Client: The target is the bacterial 50S ribosomal protein L7/L12.

Target sequence: MENKKTIIAIRDFIVTAEKSIKNAKKLLKDVLEENNLSLDDEINLDTRGLNSYSSADSKIIEGVFTGEEMLGGDGNKYPVPVNYASKSKLVQGDKLKLTIEGSGKMLYKQIAPIERETKVGLITKEKEKYQVLADGKSYNVLTAAITHFKGEVGSNVTIIIPAGKDATFAAIDSIIPTDDEKL

Starting binder: SREEMAIAFYRWLGENGLEDEAPADFNDDEDEYVADFRDNPRLFYRFARALLEAGRGEDALEYYREYRELVQ

Modelled complex:
């Protein structure tokens, strides 16, 4: 009986803490938007244990995909080609390795994909940026992914997001035919 | 540096929606995406010109010289 009361109390503390964190994140997001700042994409990304290495002939940077770029373990942001991200369906939180050879040749490789889940959503557009609304939450998507799939506002799509984590970006998996066409 | 040049070039391509004009090699055997700006001389020339037009002539000249040394 006492163990049951303790378990319930612990759960209630956890629920309260989750609410507080959610409210703090919303407030931070609102303040950043009011000041035209865009640091939210990187707040929940785990860059621990990422390495970088330089030699006379190459530089190797490990990083985390933000949804648009790679945040390196060195704290720098690196470009990720949108065609690579779209075709490889990179998901926010995927670990990448960028090799820059002395020639300037750039090689990208996934080294640790994040656990994924799939959702069905609706393509929307806000402030000239494409998003996908799924389960009451809007996810940013790459414009190049929408273009490659020939998606349009109002289309149903499958998206890929990190499993069990809050995300702000989703990868487009496929366009879903309308229900009328299936029937 | 050459690395800074490569980073700047590919960032510029993304910002200007020009990546489709700069095809890259996706190596399925190595699970690796290869982007070599030396394969895109016309777009690199446009990048250098864009730097000049933005008032970054020193950067444009530095990058052009480094590019020419690479592709000789």
């Amino acid at each position: 009986m006492e163990n049951k009361k303790t378990i319930i109390a612990i759960r209630d503390f956890i629920v309260t803490a989750e609410k507080s964190i959610k409210n703090a994140k919303k407030l931070l997001k609102d303040v950043l938007e009011e000041n035209n700042l865009s640091l939210d994409d990187e707040i929940n990304l785990d860059t621990r244990g990422l390495n970088s290495y330089s030699s006379a002939d190459s530089k190797i940077i490990e990083g985390v995909f933000t949804g648009e770029e790679m945040l390196g373990g060195d704290g720098n942001k690196y470009p990720v080609p949108v065609n690579y991200a779209s075709k490889s369906k990179l998901v926010q939180g995927d670990k990448l390795k960028l090799t820059i050879e002395g020639s300037g040749k750039m090689l990208y490789k996934q080294i640790a994909p994040i656990e994924r889940e799939t959702k069905v959503g609706l393509i929307t557009k806000e402030k000239e940026k494409y998003q996908v609304l799924a389960d009451g939450k809007s996810y940013n998507v790459l414009t190049a992914a929408i273009t490659h799939f020939k998606g349009e506002v109002g289309s149903n799509v499958t998206i890929i997001i990190p499993a069990g984590k809050d995300a702000t970006f989703a990868a487009i998996d496929s366009i879903i035919p309308t229900d009328d066409e299936k029937l | 540096s050459r690395e800074e040049m490569a980073i700047a070039f590919y960032r510029w391509l993304g910002e200007n929606g020009l990546e489709d004009e700069a095809p890259a090699d996706f190596n399925d055997d190595e699970d690796e995406y290869v982007a070599d700006f030396r394969d895109n001389p016309r777009l690199f020339y446009r990048f250098a010109r864009a730097l000049l037009e933005a008032g970054r002539g020193e950067d444009a000249l530095e990058y052009y010289r480094e590019y020419r040394e690479l592709v000789q």

Consultant: Nothing here is measured in a lab: the structures are computed, and each effect is called from how a model judges the interface.

Client: What happens with the binder replacement V34M?

Consultant: It scores far below the starting design, which remains the current lead. V34 sits in the binder's second strand, against target K105 and L107, and the methionine variant has no reliable placement on the target. Valine is compact and suits a strand, so a longer, more flexible side chain may fit this spot poorly.

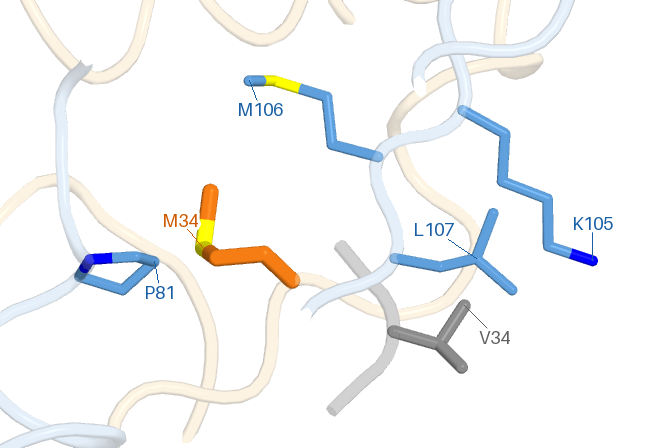
V34M is overlaid on the earlier pose near target K105 and L107, with the old side chain gray, the new one orange and target residues blue. Only one of the repeated predictions is pictured each time, with dashes for its possible hydrogen bonds; the discussion ignores those that don't recur across predictions.

Client: And Y33L, next door?

Consultant: The calculation strongly disfavors it, so tyrosine stays. Y33 rests against target P81, Y84 and Y108, and its backbone hydrogen-bonds with that of Y108. With leucine, the model cannot settle on a complex. Leucine could make the same backbone bond, which suggests that the broad aromatic side chain is what matters.

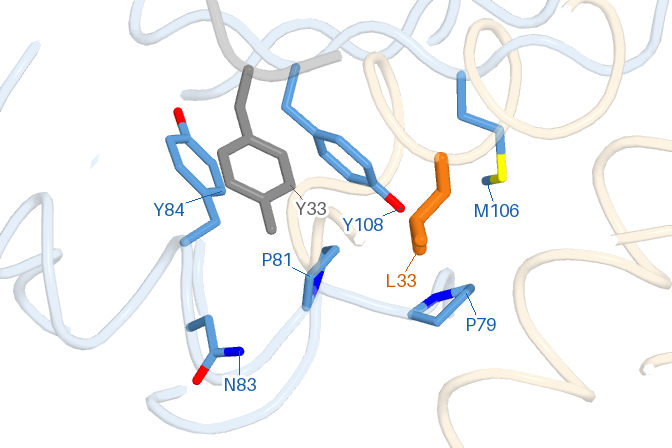
Y33L is overlaid on the earlier pose among target P81, Y84 and Y108.

Client: How does D36N fare?

Consultant: Far below the current lead, and it is dropped. D36, in the loop after that strand, lies against target K105, whereas the asparagine variant docks without confidence. The shape hardly changes, so losing a negative charge beside the lysine is a plausible cause, although no salt bridge is predicted there.

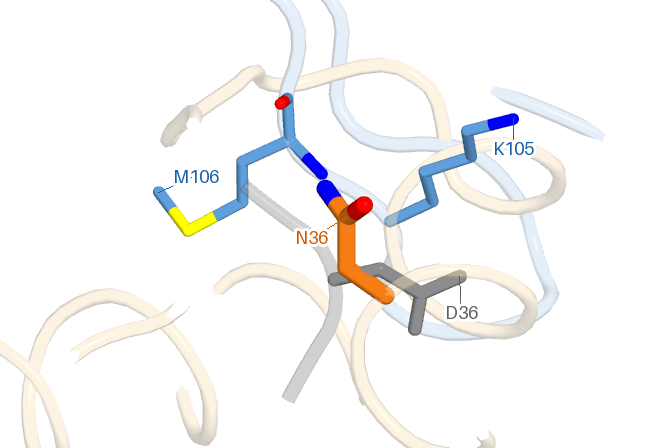
D36N is overlaid on the earlier pose beside target K105 and M106.

Client: What about E3S together with E32R?

Consultant: The pair is heavily disfavored and is not kept. In the binder's first helix, E3 touches target I100 and forms a salt bridge with K59, while E32 in the second strand lies on target L107. No dependable pose emerges for the variant. Both replacements remove negative charge facing a lysine-rich surface, but their effects cannot be separated.

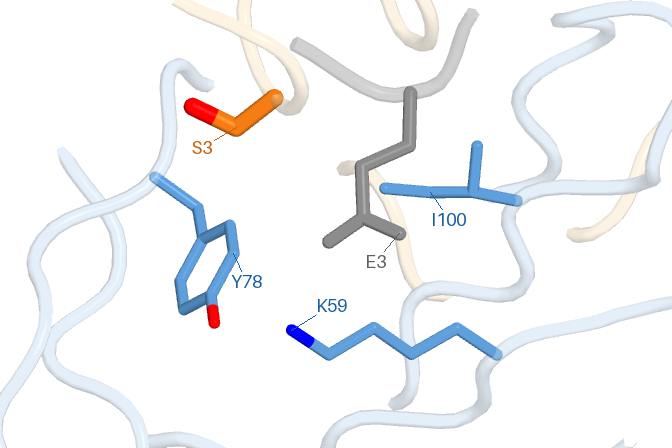
E3S is overlaid on the earlier pose near target K59, Y78 and I100.

Client: The next step combines D31S and D36G.

Consultant: It scores far below the current lead, which stands. D31, in the second strand, only grazes target Y108, K109 and Q110, and D36 leans on K105. The variant's position is uncertain. A second loss of D36 fits a need for that aspartate, though D31S could contribute too.

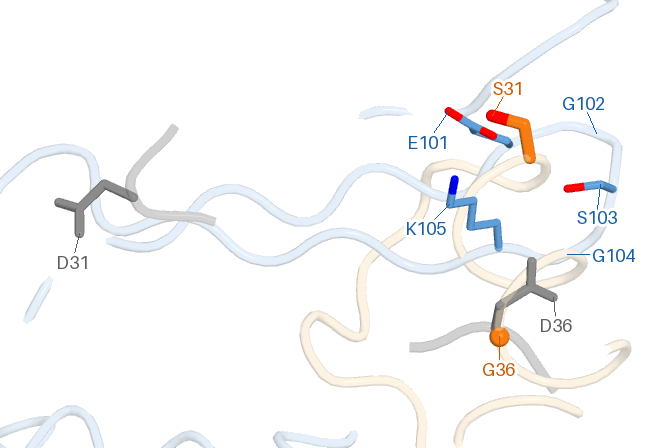
The D31S, D36G variant is overlaid on the earlier pose near target residues E101 through K105.

Client: What does D28E do?

Consultant: The calculation favors it, and it becomes the current lead. Neither residue at this loop position makes lasting contact with the target. Elsewhere, binder E19 now touches target N83, binder F26 meets target K87, and binder D31 hydrogen-bonds to target S88. The longer side chain may shift the loop, but no contact of its own explains the gain.

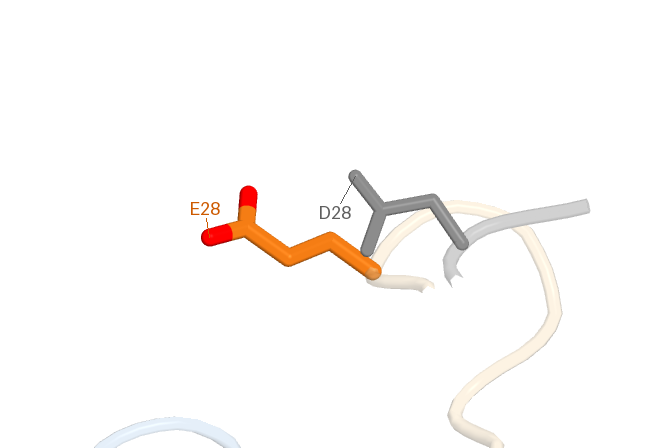
D28E is shown with no target residue close enough to be drawn.

Client: And I7V?

Consultant: It scores level with the current lead, so isoleucine stays. From the first helix, I7 reaches target Y78, P79 and I100. The shorter valine keeps Y78 and P79 but loses I100, a contact that appears dispensable for this position.

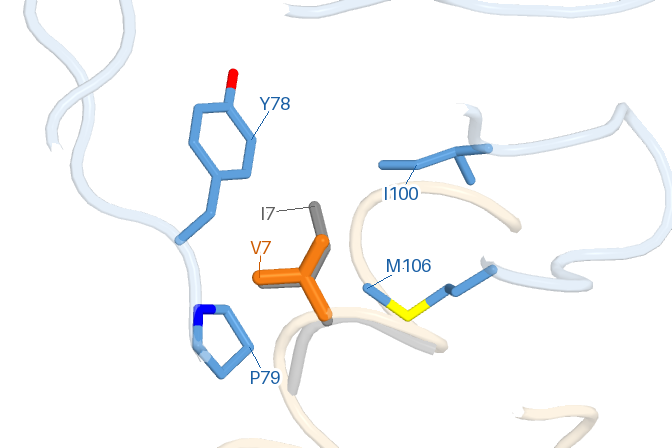
I7V is shown among target Y78, P79, I100 and M106.

Client: How about E3A?

Consultant: The calculation is indifferent, and E3 is retained. In the current lead, this helix residue touches target I100 without the earlier K59 salt bridge, and alanine touches I100 as well. Binder E19 and Y33 lose contact with target N83 at no evident cost. The charge at position 3 looks optional here, which casts some suspicion on E32R in the earlier pair.

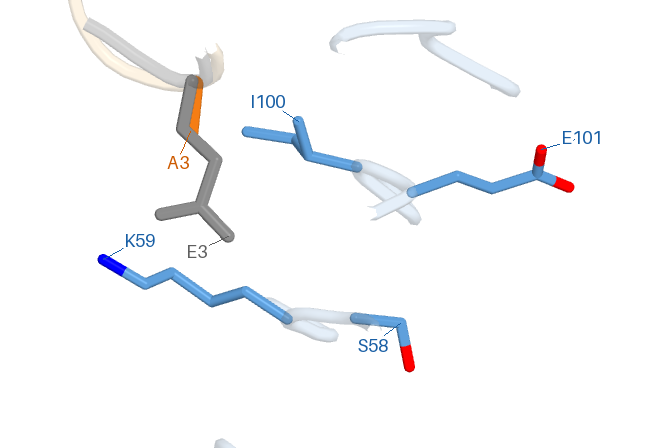
E3A is shown near target K59 and I100.

Client: What comes of D20Y?

Consultant: It falls far below the current lead and is discarded. The loop residue D20 hydrogen-bonds to target N83, and tyrosine does so through its backbone. Binder Y10 gains contact with target P79, and binder Y33 a hydrogen bond to N83. However, binder R11 leaves P79, binder E19 loses target P81 and its bond to the V82 backbone, and binder R38 approaches the like-charged target K105. The bulky ring may force a less favorable seating.

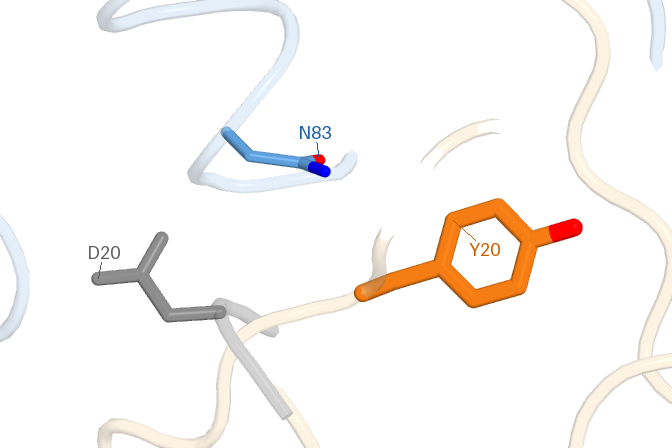
D20Y is shown beside target N83, with the old binder overlaid on the new pose.

Client: And E19D with V34A?

Consultant: Together they are strongly disfavored, and neither is adopted. From its loop, E19 lies along target P81, V82 and N83, hydrogen-bonding to the backbone of the latter two. V34 covers target K105 and L107. With both shortened, the model finds no convincing arrangement. Either could be responsible, though the result agrees with position 34 needing valine's shape.

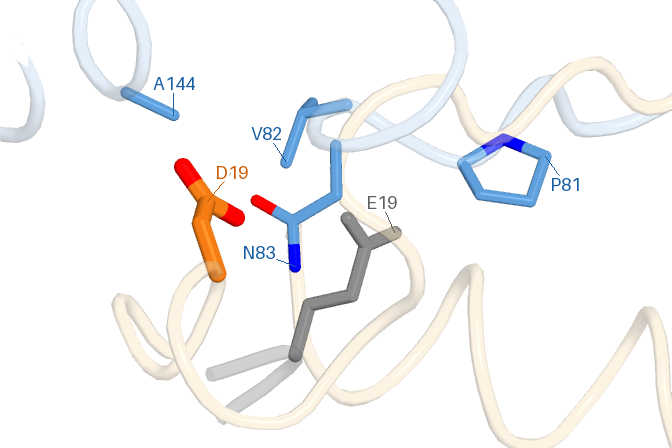
E19D is overlaid on the earlier pose near target P81, V82 and N83.

Client: What about A35F plus F37I?

Consultant: This pair scores above the current lead and takes its place. In the second strand, F35 keeps alanine's backbone hydrogen bond with target M106 and adds side-chain packing against it. In the following loop, I37 still touches target G104 and adds a backbone bond to it, plausibly extending the strand pairing. Binder Y10 gains target P79 and P81, and binder R2 trades contact with target S103 for a bond to the G102 backbone. Binder A6 leaves G104, and binder E19 loses its bond to the N83 backbone. Neither replacement can take the credit alone.

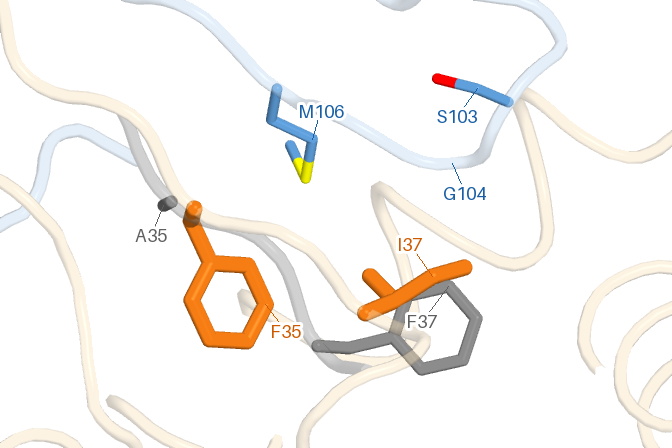
A35F and F37I are shown with target S103, G104 and M106.

Client: How does G14Q turn out?

Consultant: It is favored, giving a new current lead. Position 14 is in the first helix, and neither residue touches the target consistently. Glutamine suits a helix better than glycine, so the benefit may come from a steadier helix. Along it, R2 returns from target G102 to S103, E3 regains its salt bridge with target K59, and Y10 bonds to the target V82 backbone. Meanwhile, binder I7 lets go of target I100, and Y10 of target M106.

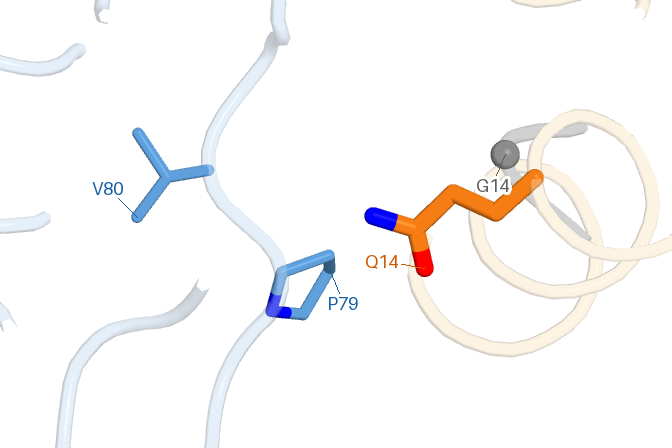
G14Q is shown near target P79 and V80.

Client: And F35L?

Consultant: It scores far below the current lead, so phenylalanine stays. Leucine preserves the strand's backbone bond with target M106 but loses the packing against it. The first helix's contacts change too: its links to target S103, K59 and V82 give way to others with G102, I100 and V80. Aromatic rings pair well with methionine, and this design seems to rely on that, although earlier leads manage with alanine.

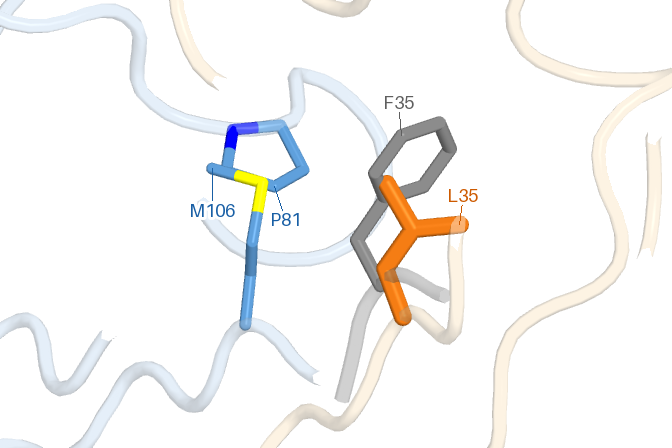
F35L is shown beside target P81 and M106.

Client: What happens with D20I and Y33Q?

Consultant: The calculation disfavors them by a wide margin, and the current lead is unchanged. D20 now just brushes target V82, while Y33 rests on target Y84 and pairs with the Y108 backbone. The variant has no trustworthy pose. Losing the ring at 33 is a likely cause, but both positions have also fared badly when replaced singly.

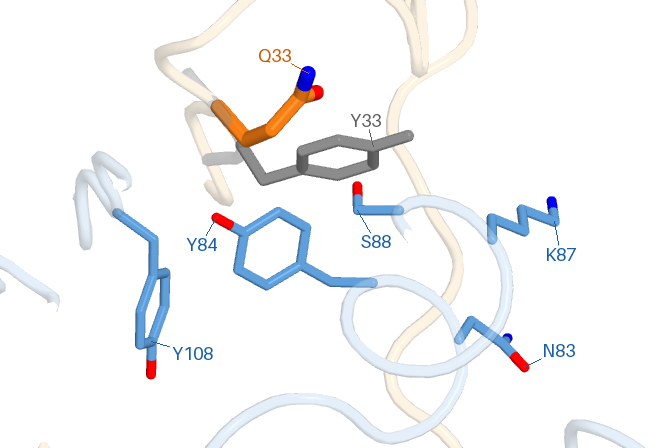
Y33Q is shown near target N83, Y84 and Y108.

Client: What about R2K with E30P?

Consultant: They score about even with the current lead and are not carried forward. In the first helix, R2 lies on target S103, whereas lysine scarcely reaches G102. Proline in the loop at 30 loses the backbone bond to target K109. Other contacts with target K59, V82 and N83 disappear, while ones with I100, M106 and V80 appear. These may compensate, or the lost contacts may matter little.

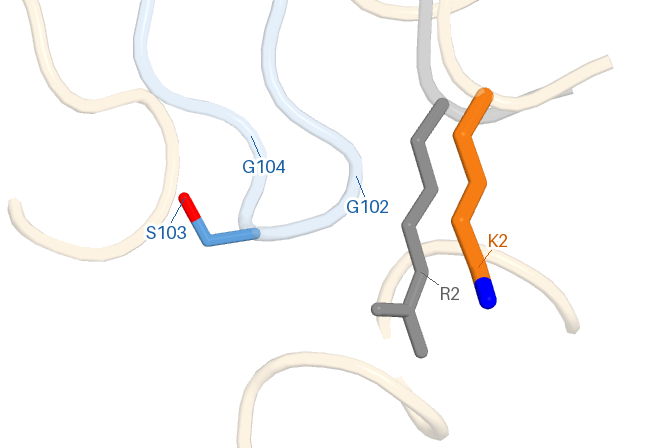
R2K is shown near target G102, S103 and G104.

Client: And E19G?

Consultant: It is neither favored nor disfavored, so E19 remains. By now this loop glutamate only rests against target V82, and glycine makes just a glancing contact. The side chain seems expendable here. That points toward V34A in the earlier pair, although E19 is more engaged in that older design.

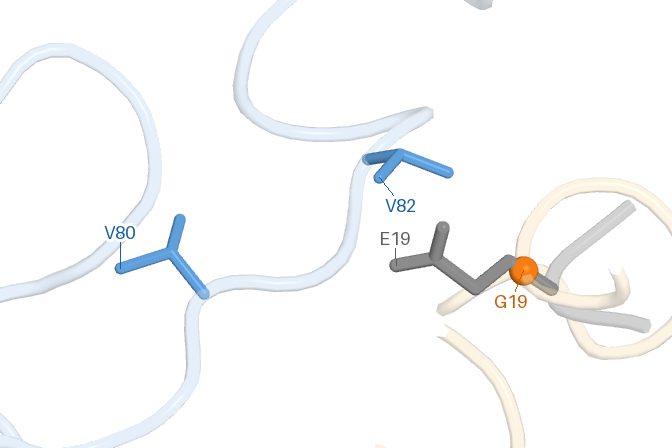
E19G is shown near target V80 and V82.

Client: Which design is best overall, and what does this target want?

Consultant: The best carries D28E, A35F, F37I and G14Q. It scores far above the start, with a confidently predicted interface.

Final binder: SREEMAIAFYRWLQENGLEDEAPADFNEDEDEYVFDIRDNPRLFYRFARALLEAGRGEDALEYYREYRELVQ

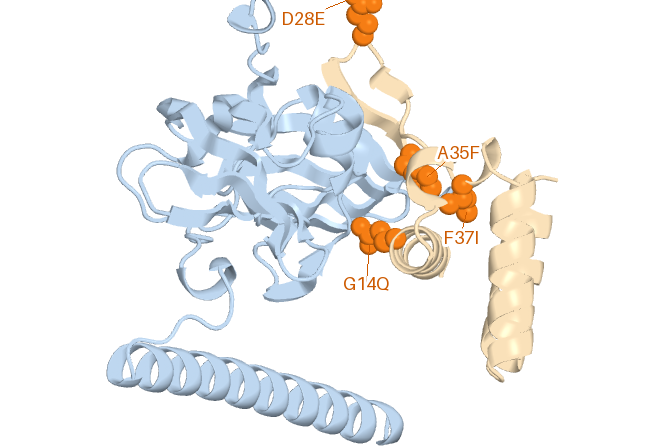
The final complex shows the target in pale blue, the binder in pale orange and the side chains that differ from the start as orange spheres.

Consultant: Above all, the predictions favor a binder strand paired with the target's M106 to Y108 backbone. They prefer an aromatic residue at binder 33 against target Y84, a compact valine at 34 over target K105 and L107, phenylalanine at 35 against target M106, and aspartate at 36 beside K105. Isoleucine at 37 is favored in company with F35.

The binder's first helix supplies the other main contact surface. A branched hydrophobic residue at 7 and tyrosine at 10 cover target Y78, P79 and P81, and R11 forms a salt bridge with target E69, though positions 10 and 11 are untested. Glutamine at 14 and glutamate at 28 are favored without steady target contact, while positions 2, 3, 19 and 30 tolerate the replacements made in the later leads.

The predictions argue against giving up the rings at 33 and 35, resizing 34, neutralizing 36 or putting a bulky side chain at 20.